# Design review: a minibinder against a Coprobacillaceae transposase family protein

The binder covered a largely hydrophobic surface of this transposase family protein, spanning the N-terminal helix, a nearby loop and the edge of a later, basic helix.

Target sequence: MQEFINMLSPNLEFISMYSNDDCIIFQVQSKIKDPICPYCGKPAQKCHSKYKKSFNDLPMHGKNVVIEIINRKMFCNNPNCSHKTFAETYDFIERSQKKTKRLIRHIIDTSKNMSSISAQNTLRKSGVNVGKSTICSFLKK

Starting binder, 71 residues: GLSPEERMMQLFYQYMQLQQSGNITEAEKAAYRRYFRAYEEYRRTGSPAARRRLERATQRVYRVERRRYLQ

Structure prediction before any mutation:
């Protein structure tokens, strides 16, 4: 299981996996001991809180794959920083997205040479459930 | 044809099923682990050498998989 998580990011630790007929959920957390504050560039040592975040990844054998992260909100220790706290971020996810970068790339690559209806049907056959408006939104970028 | 990402997901699913069966051999473990390492390197570098190593690792997984099927 850690092997799969490493392919997504080397900075994630595998915690557990759960599966049923429709879904596979990988629970992970950051390996980073002292995450870097994105506002001032200084490492942070004190955790404010932990919370779950979920992202959709590429399907496995038609099953929806969910990456569930135990995410940390950290205190910024730098008194000169304009921010008191920050949330951990990840290279495999764009900010505000609920799909991994590789899933979005797959959606775009599948969709770029066909109609939105054809793209949606093709993606659904592979186990990717995505709306036409979302496909169009990704293609505009 | 499957993209490299789709193939990786398919082979990882097969690996999980073998692990859950409790009957996975050391040769099978080694073949799959070599494949995942080669896939990571291919995604990181994209080099012709990494692509060749990924293809060889893929064929090795197919070989051990076929051996299991024929038993």
């Amino acid at each position: 299981m850690q092997e799969f998580i490493n392919m997504l990011s080397p900075n994630l630790e595998f915690i557990s996996m759960y599966s049923n007929d429709d879904c596979i959920i990988f629970q992970v957390q950051s390996k980073i001991k002292d995450p870097i504050c994105p506002y001032c560039g200084k490492p942070a040592q004190k955790c404010h809180s932990k919370y779950k975040k979920s992202f959709n990844d590429l399907p496995m054998h038609g099953k929806n794959v969910v990456i569930e992260i135990i995410n940390r909100k950290m205190f910024c220790n730098n008194p000169n920083c304009s921010h008191k706290t920050f949330a951990e971020t990840y290279d495999f996810i764009e900010r505000s997205q609920k799909k991994t970068k590789r899933l979005i790339r797959h959606i775009i690559d599948t969709s770029k040479n066909m109609s939105s209806i054809s793209a949606q049907n093709t993606l659904r056959k592979s186990g990717v459930n995505v709306g036409k408006s979302t496909i169009c939104s990704f293609l505009k970028k | 044809g499957l993209s490299p990402e789709e193939r990786m997901m398919q082979l990882f699913y097969q690996y999980m099923q073998l692990q859950q069966s409790g009957n996975i051999t050391e040769a099978e473990k080694a073949a799959y682990r070599r494949y995942f390492r080669a896939y990571e390197e291919y995604r990181r570098t994209g080099s012709p050498a990494a692509r060749r190593r990924l293809e060889r690792a893929t064929q090795r997984v197919y070989r051990v998989e076929r051996r299991r099927y024929l038993q």

Binder helix 1 lay across target F4 and the L58–H61 loop, while helix 2 faced target E3 and M7. Every structure here, and every gain, loss or tie, was calculated rather than measured. Each design was built on the current lead and compared with it.

## M9K

The takeaway for M9K was that predicted binding deteriorated sharply. Binder M9 had nestled among target F4, L58, P59, M60 and V65, and the lysine design had no reliable pose. Burying a charge among those nonpolar side chains was probably too costly.

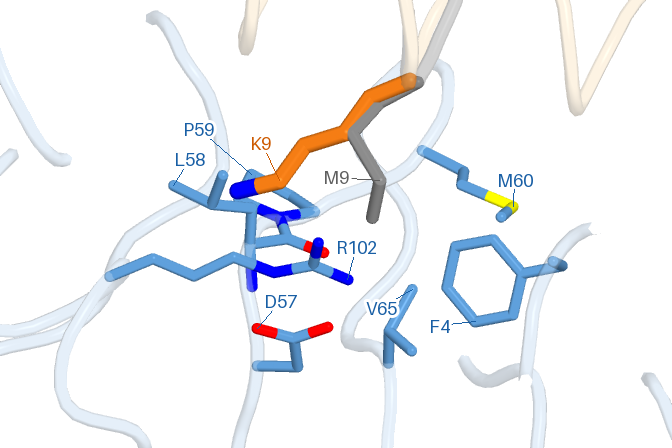
M9K overlaid on the earlier pose near target F4, L58 and M60, with old side chains gray, new ones orange and target residues blue. Only one of the repeated predictions is pictured each time, with dashes for its possible hydrogen bonds; the description keeps to bonds found in a majority of the models.

## M9Q and Y13F

Making M9Q and Y13F sent predicted binding far down. Binder Y13 had rested on target I24, M60 and H61, but this design could not be placed confidently. A polar amide in M9's greasy pocket was a plausible cause, though neither mutation was isolated.

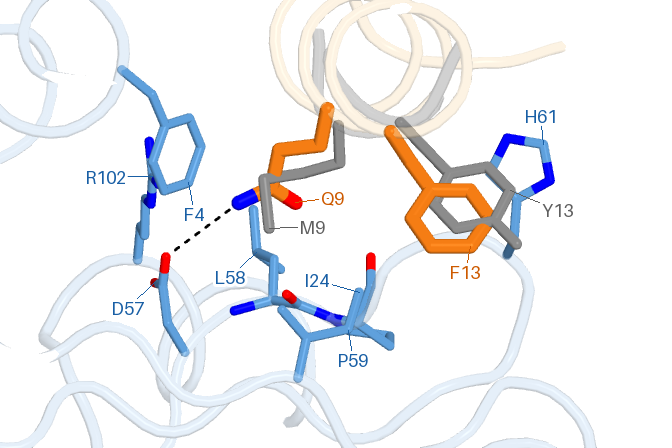
M9Q and Y13F with target F4, I24, L58 and H61.

## Y39R and R43I

The Y39R/R43I design was predicted to bind much worse. Binder Y39 had leaned on target M7, and binder R43 had sat near the like-charged target R105. Any relief of that repulsion did not rescue the pair, which yielded no dependable pose.

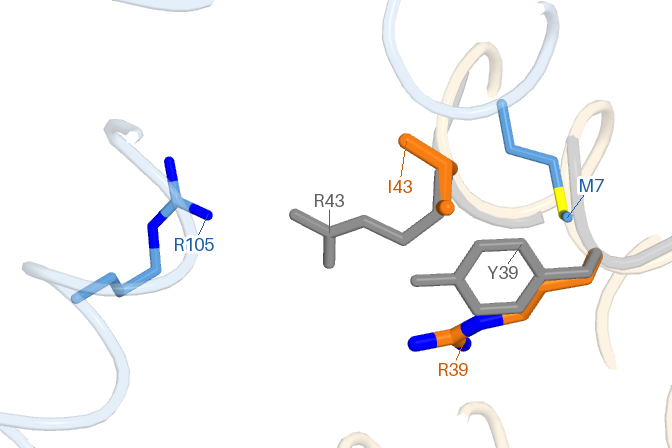
Y39R and R43I overlaid on the earlier pose beside target M7 and R105.

## Q10E

Q10E brought a large predicted affinity gain and became the current lead. Neither side chain touched the target steadily. Elsewhere, binder E5, F12 and F36 picked up target R102, M7 and E3, respectively, while binder Y13 left target I24 and binder R43 moved away from target R105. The effect may have been indirect, as no contact at position 10 explained it.

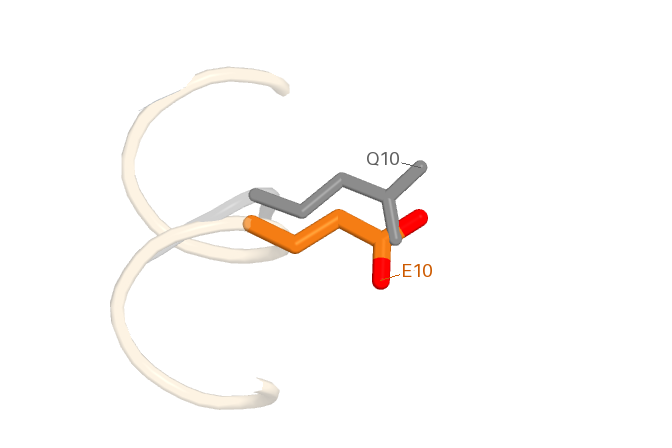
Q10E, with no target residue near enough to draw.

## Y13I and F36Y

For Y13I with F36Y, predicted binding deteriorated badly. Binder Y13 had met target M60 and H61, and binder F36 had covered target E3 and M7. No trustworthy pose remained to show whether losing one ring or adding a hydroxyl to the other mattered more.

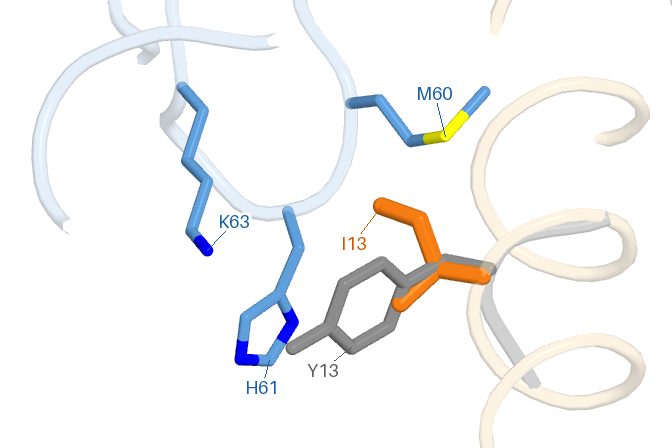
Y13I overlaid on the earlier pose near target M60, H61 and K63.

## M8K and Y13W

With M8K and Y13W, predicted binding dropped steeply. Binder M8 had lain against target F4 and M7, an unwelcoming place for a charge, and tryptophan may have crowded target M60 and H61. Without a credible pose, both explanations stayed tentative.

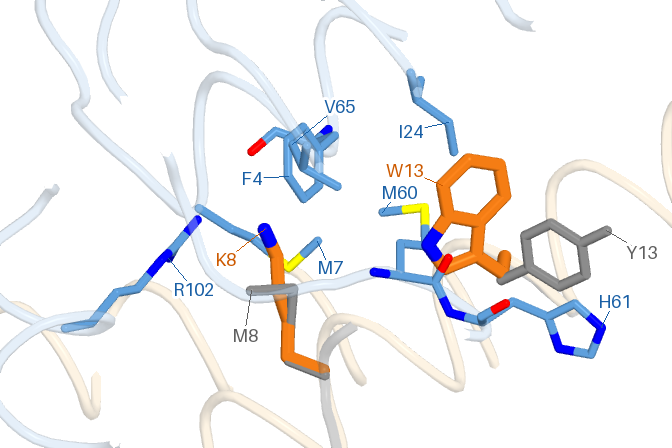
M8K and Y13W overlaid on the earlier pose with target F4, M7, M60 and H61.

## R43Q

The R43Q design was expected to bind far more weakly. In the current lead, binder R43 lay against target L8, hydrogen-bonded to its backbone and formed a salt bridge with target D91. Glutamine offered only a hydrogen bond to the target M7 backbone, and binder M9 lost target V65. Arginine's reach and charge both seemed useful.

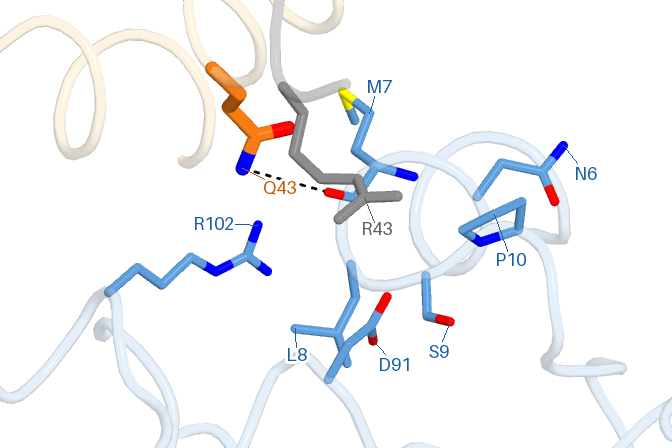
R43Q with target M7, L8 and D91.

## E6M and Y13F

E6M with Y13F gave a clear predicted affinity gain and became the current lead, carrying Q10E along. Binder E6 had touched only target H106, whereas methionine also reached target L58 and P59. Binder F13 kept tyrosine's contacts with target M60 and H61, and binder E5 lost target R102. Wider hydrophobic coverage plausibly helped, but the credit belonged to the pair.

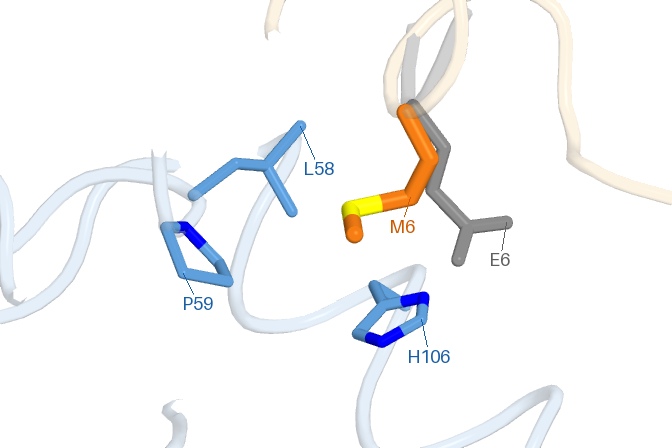
E6M with target L58, P59 and H106.

## Y39R

The verdict on Y39R alone was a severe decline in predicted binding. Arginine still touched target M7, but binder F12 lost target E3 and M7, and binder M8 lost target F4. Tyrosine may have braced this cluster in a way a flexible, charged chain could not.

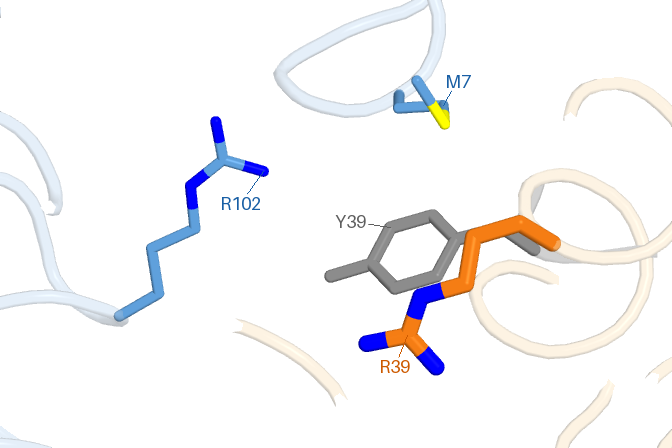
Y39R with target M7 and R102.

## F12H and Y39F

Introducing F12H and Y39F drove predicted binding far lower. Binder F12 had spanned target M1, E3, F4, M7 and M60, while the smaller, more polar histidine kept only F4 and M7. Binder F39 still met target M7, and binder Y15 gained a hydrogen bond to target E3. The shrunken contact at position 12 was the likelier cause, though the missing hydroxyl could also have mattered.

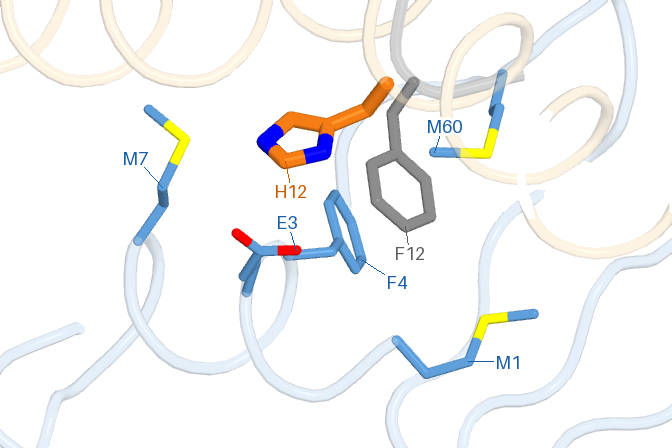
F12H with target M1, E3, F4, M7 and M60.

## E10Q

The E10Q reversion was predicted to bind about as well, and the current lead kept E10. Glutamate had only grazed target H61, and glutamine had no lasting partner. The earlier benefit of Q10E therefore seemed to depend on the surrounding sequence.

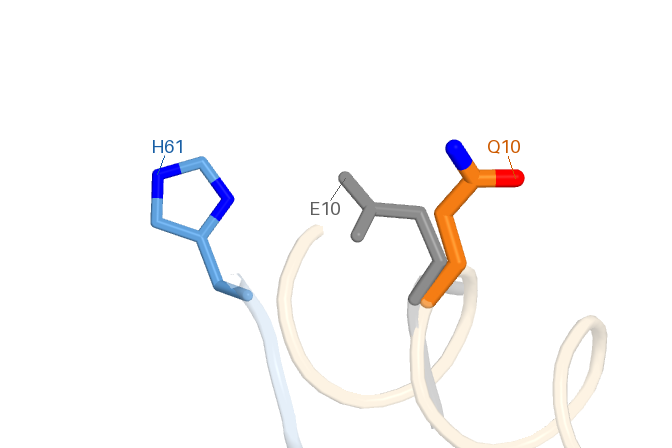
E10Q beside target H61.

## M9F

M9F produced a large predicted affinity loss. Phenylalanine kept target F4, L58 and M60 but traded P59 and V65 for the charged D57 and R102. Binder F12 also slipped off target E3 and M7. Hydrophobicity alone appeared insufficient, with the rigid ring fitting less well than flexible methionine.

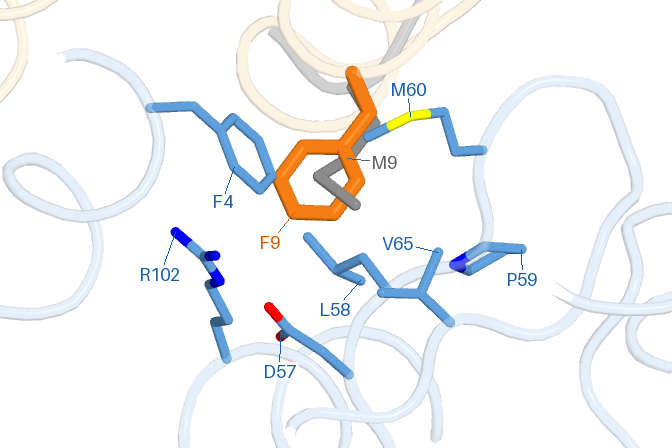
M9F with target F4, D57, L58, M60, V65 and R102.

## F12L

The upshot of F12L was that predicted binding deteriorated greatly. Leucine held target F4 and M60 but gave up M1, E3 and M7, and binder M8 and M9 lost target F4 and V65, respectively. As with histidine, a smaller side chain apparently could not cover this broad patch.

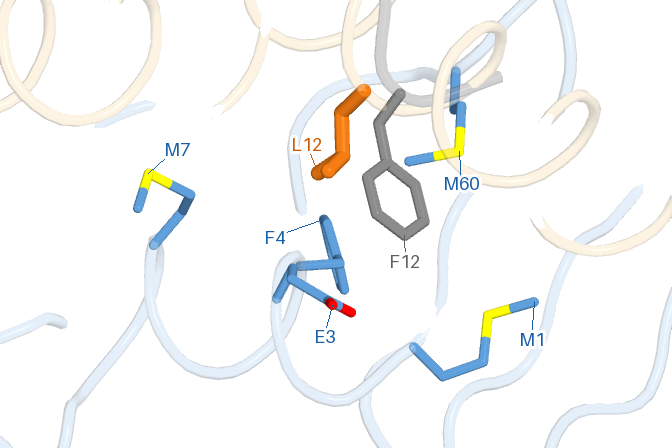
F12L with target M1, E3, F4, M7 and M60.

## Y39N

Making Y39N lowered predicted binding substantially. Asparagine still reached target M7, but binder F12 and E40 no longer did, and F12 also lost target E3. The resemblance to Y39R suggested that the ring supported its neighbors' packing.

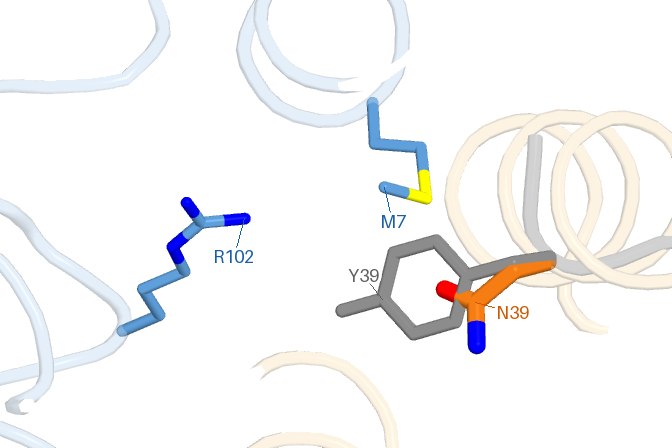
Y39N with target M7 and R102.

## M9Y and E40Y

The M9Y/E40Y design was modelled as binding far worse. Binder Y9 hydrogen-bonded to target D57 and R102 but, like phenylalanine, gave up P59 and V65. Binder Y40 merely brushed target N6 and M7, where glutamate had packed. The new hydrogen bonds apparently could not offset poorer packing, though neither mutation was tested alone.

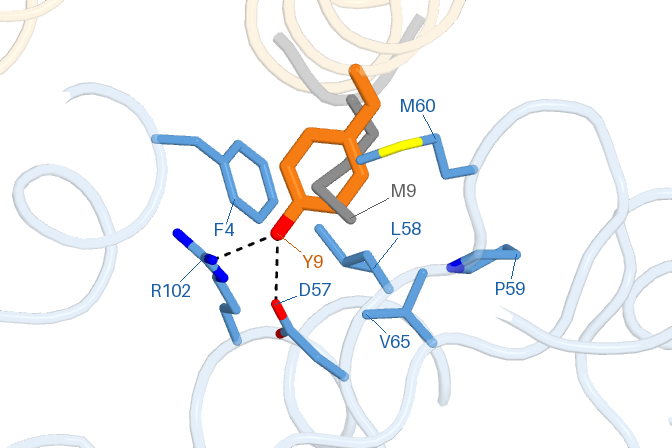
M9Y with target F4, D57, P59, V65 and R102.

## E5K and F36L

E5K with F36L came out as a heavy predicted affinity loss. Binder E5 had skimmed target L58 and R105, while lysine settled on L58 and formed a salt bridge with target D109. Binder L36 kept target M7 but lost E3, and binder F12 lost both. Weaker packing may have outweighed the new ion pair, but the two mutations could not be separated.

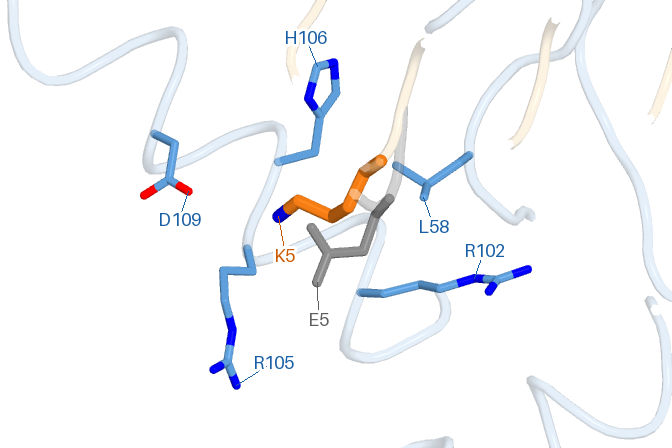
E5K with target L58, R105 and D109.

## The resulting design

The best design carried E6M, Q10E and Y13F. It had a confidently modelled interface and was predicted to bind far better than the start.

Final sequence: GLSPEMRMMELFFQYMQLQQSGNITEAEKAAYRRYFRAYEEYRRTGSPAARRRLERATQRVYRVERRRYLQ

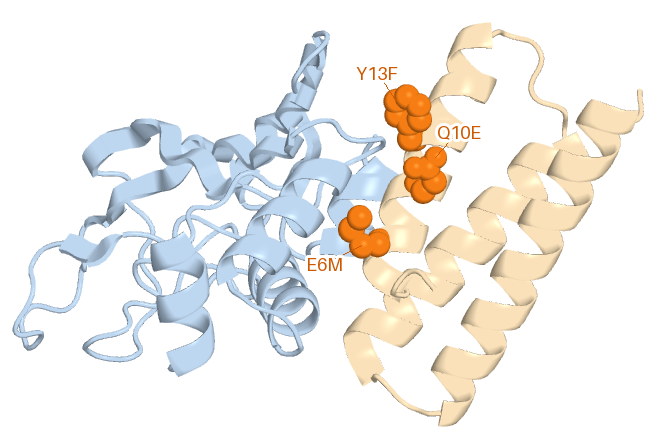
The final complex, with the target pale blue, the binder pale orange and the mutated side chains as orange spheres.

## What this target wanted

The predictions favored a closely fitted hydrophobic core: flexible methionine at binder position 9, between target F4 and the L58–M60 stretch, and broad phenylalanine at 12, bridging the target's N-terminal helix and M60. Around target M7, they favored tyrosine at binder 39, with arginine at 43 reaching target L8.

Binder M6 and F13 suited the target loop, though they were supported only as a pair. The case for keeping binder M8, F36 and E40 also rested on combined mutations. Position 10 ultimately accepted glutamate or glutamine.

The predictions argued against charged, polar or aromatic replacements at 9, smaller side chains at 12, and losing the ring at 39. New hydrogen bonds or salt bridges did not rescue designs that gave up core packing.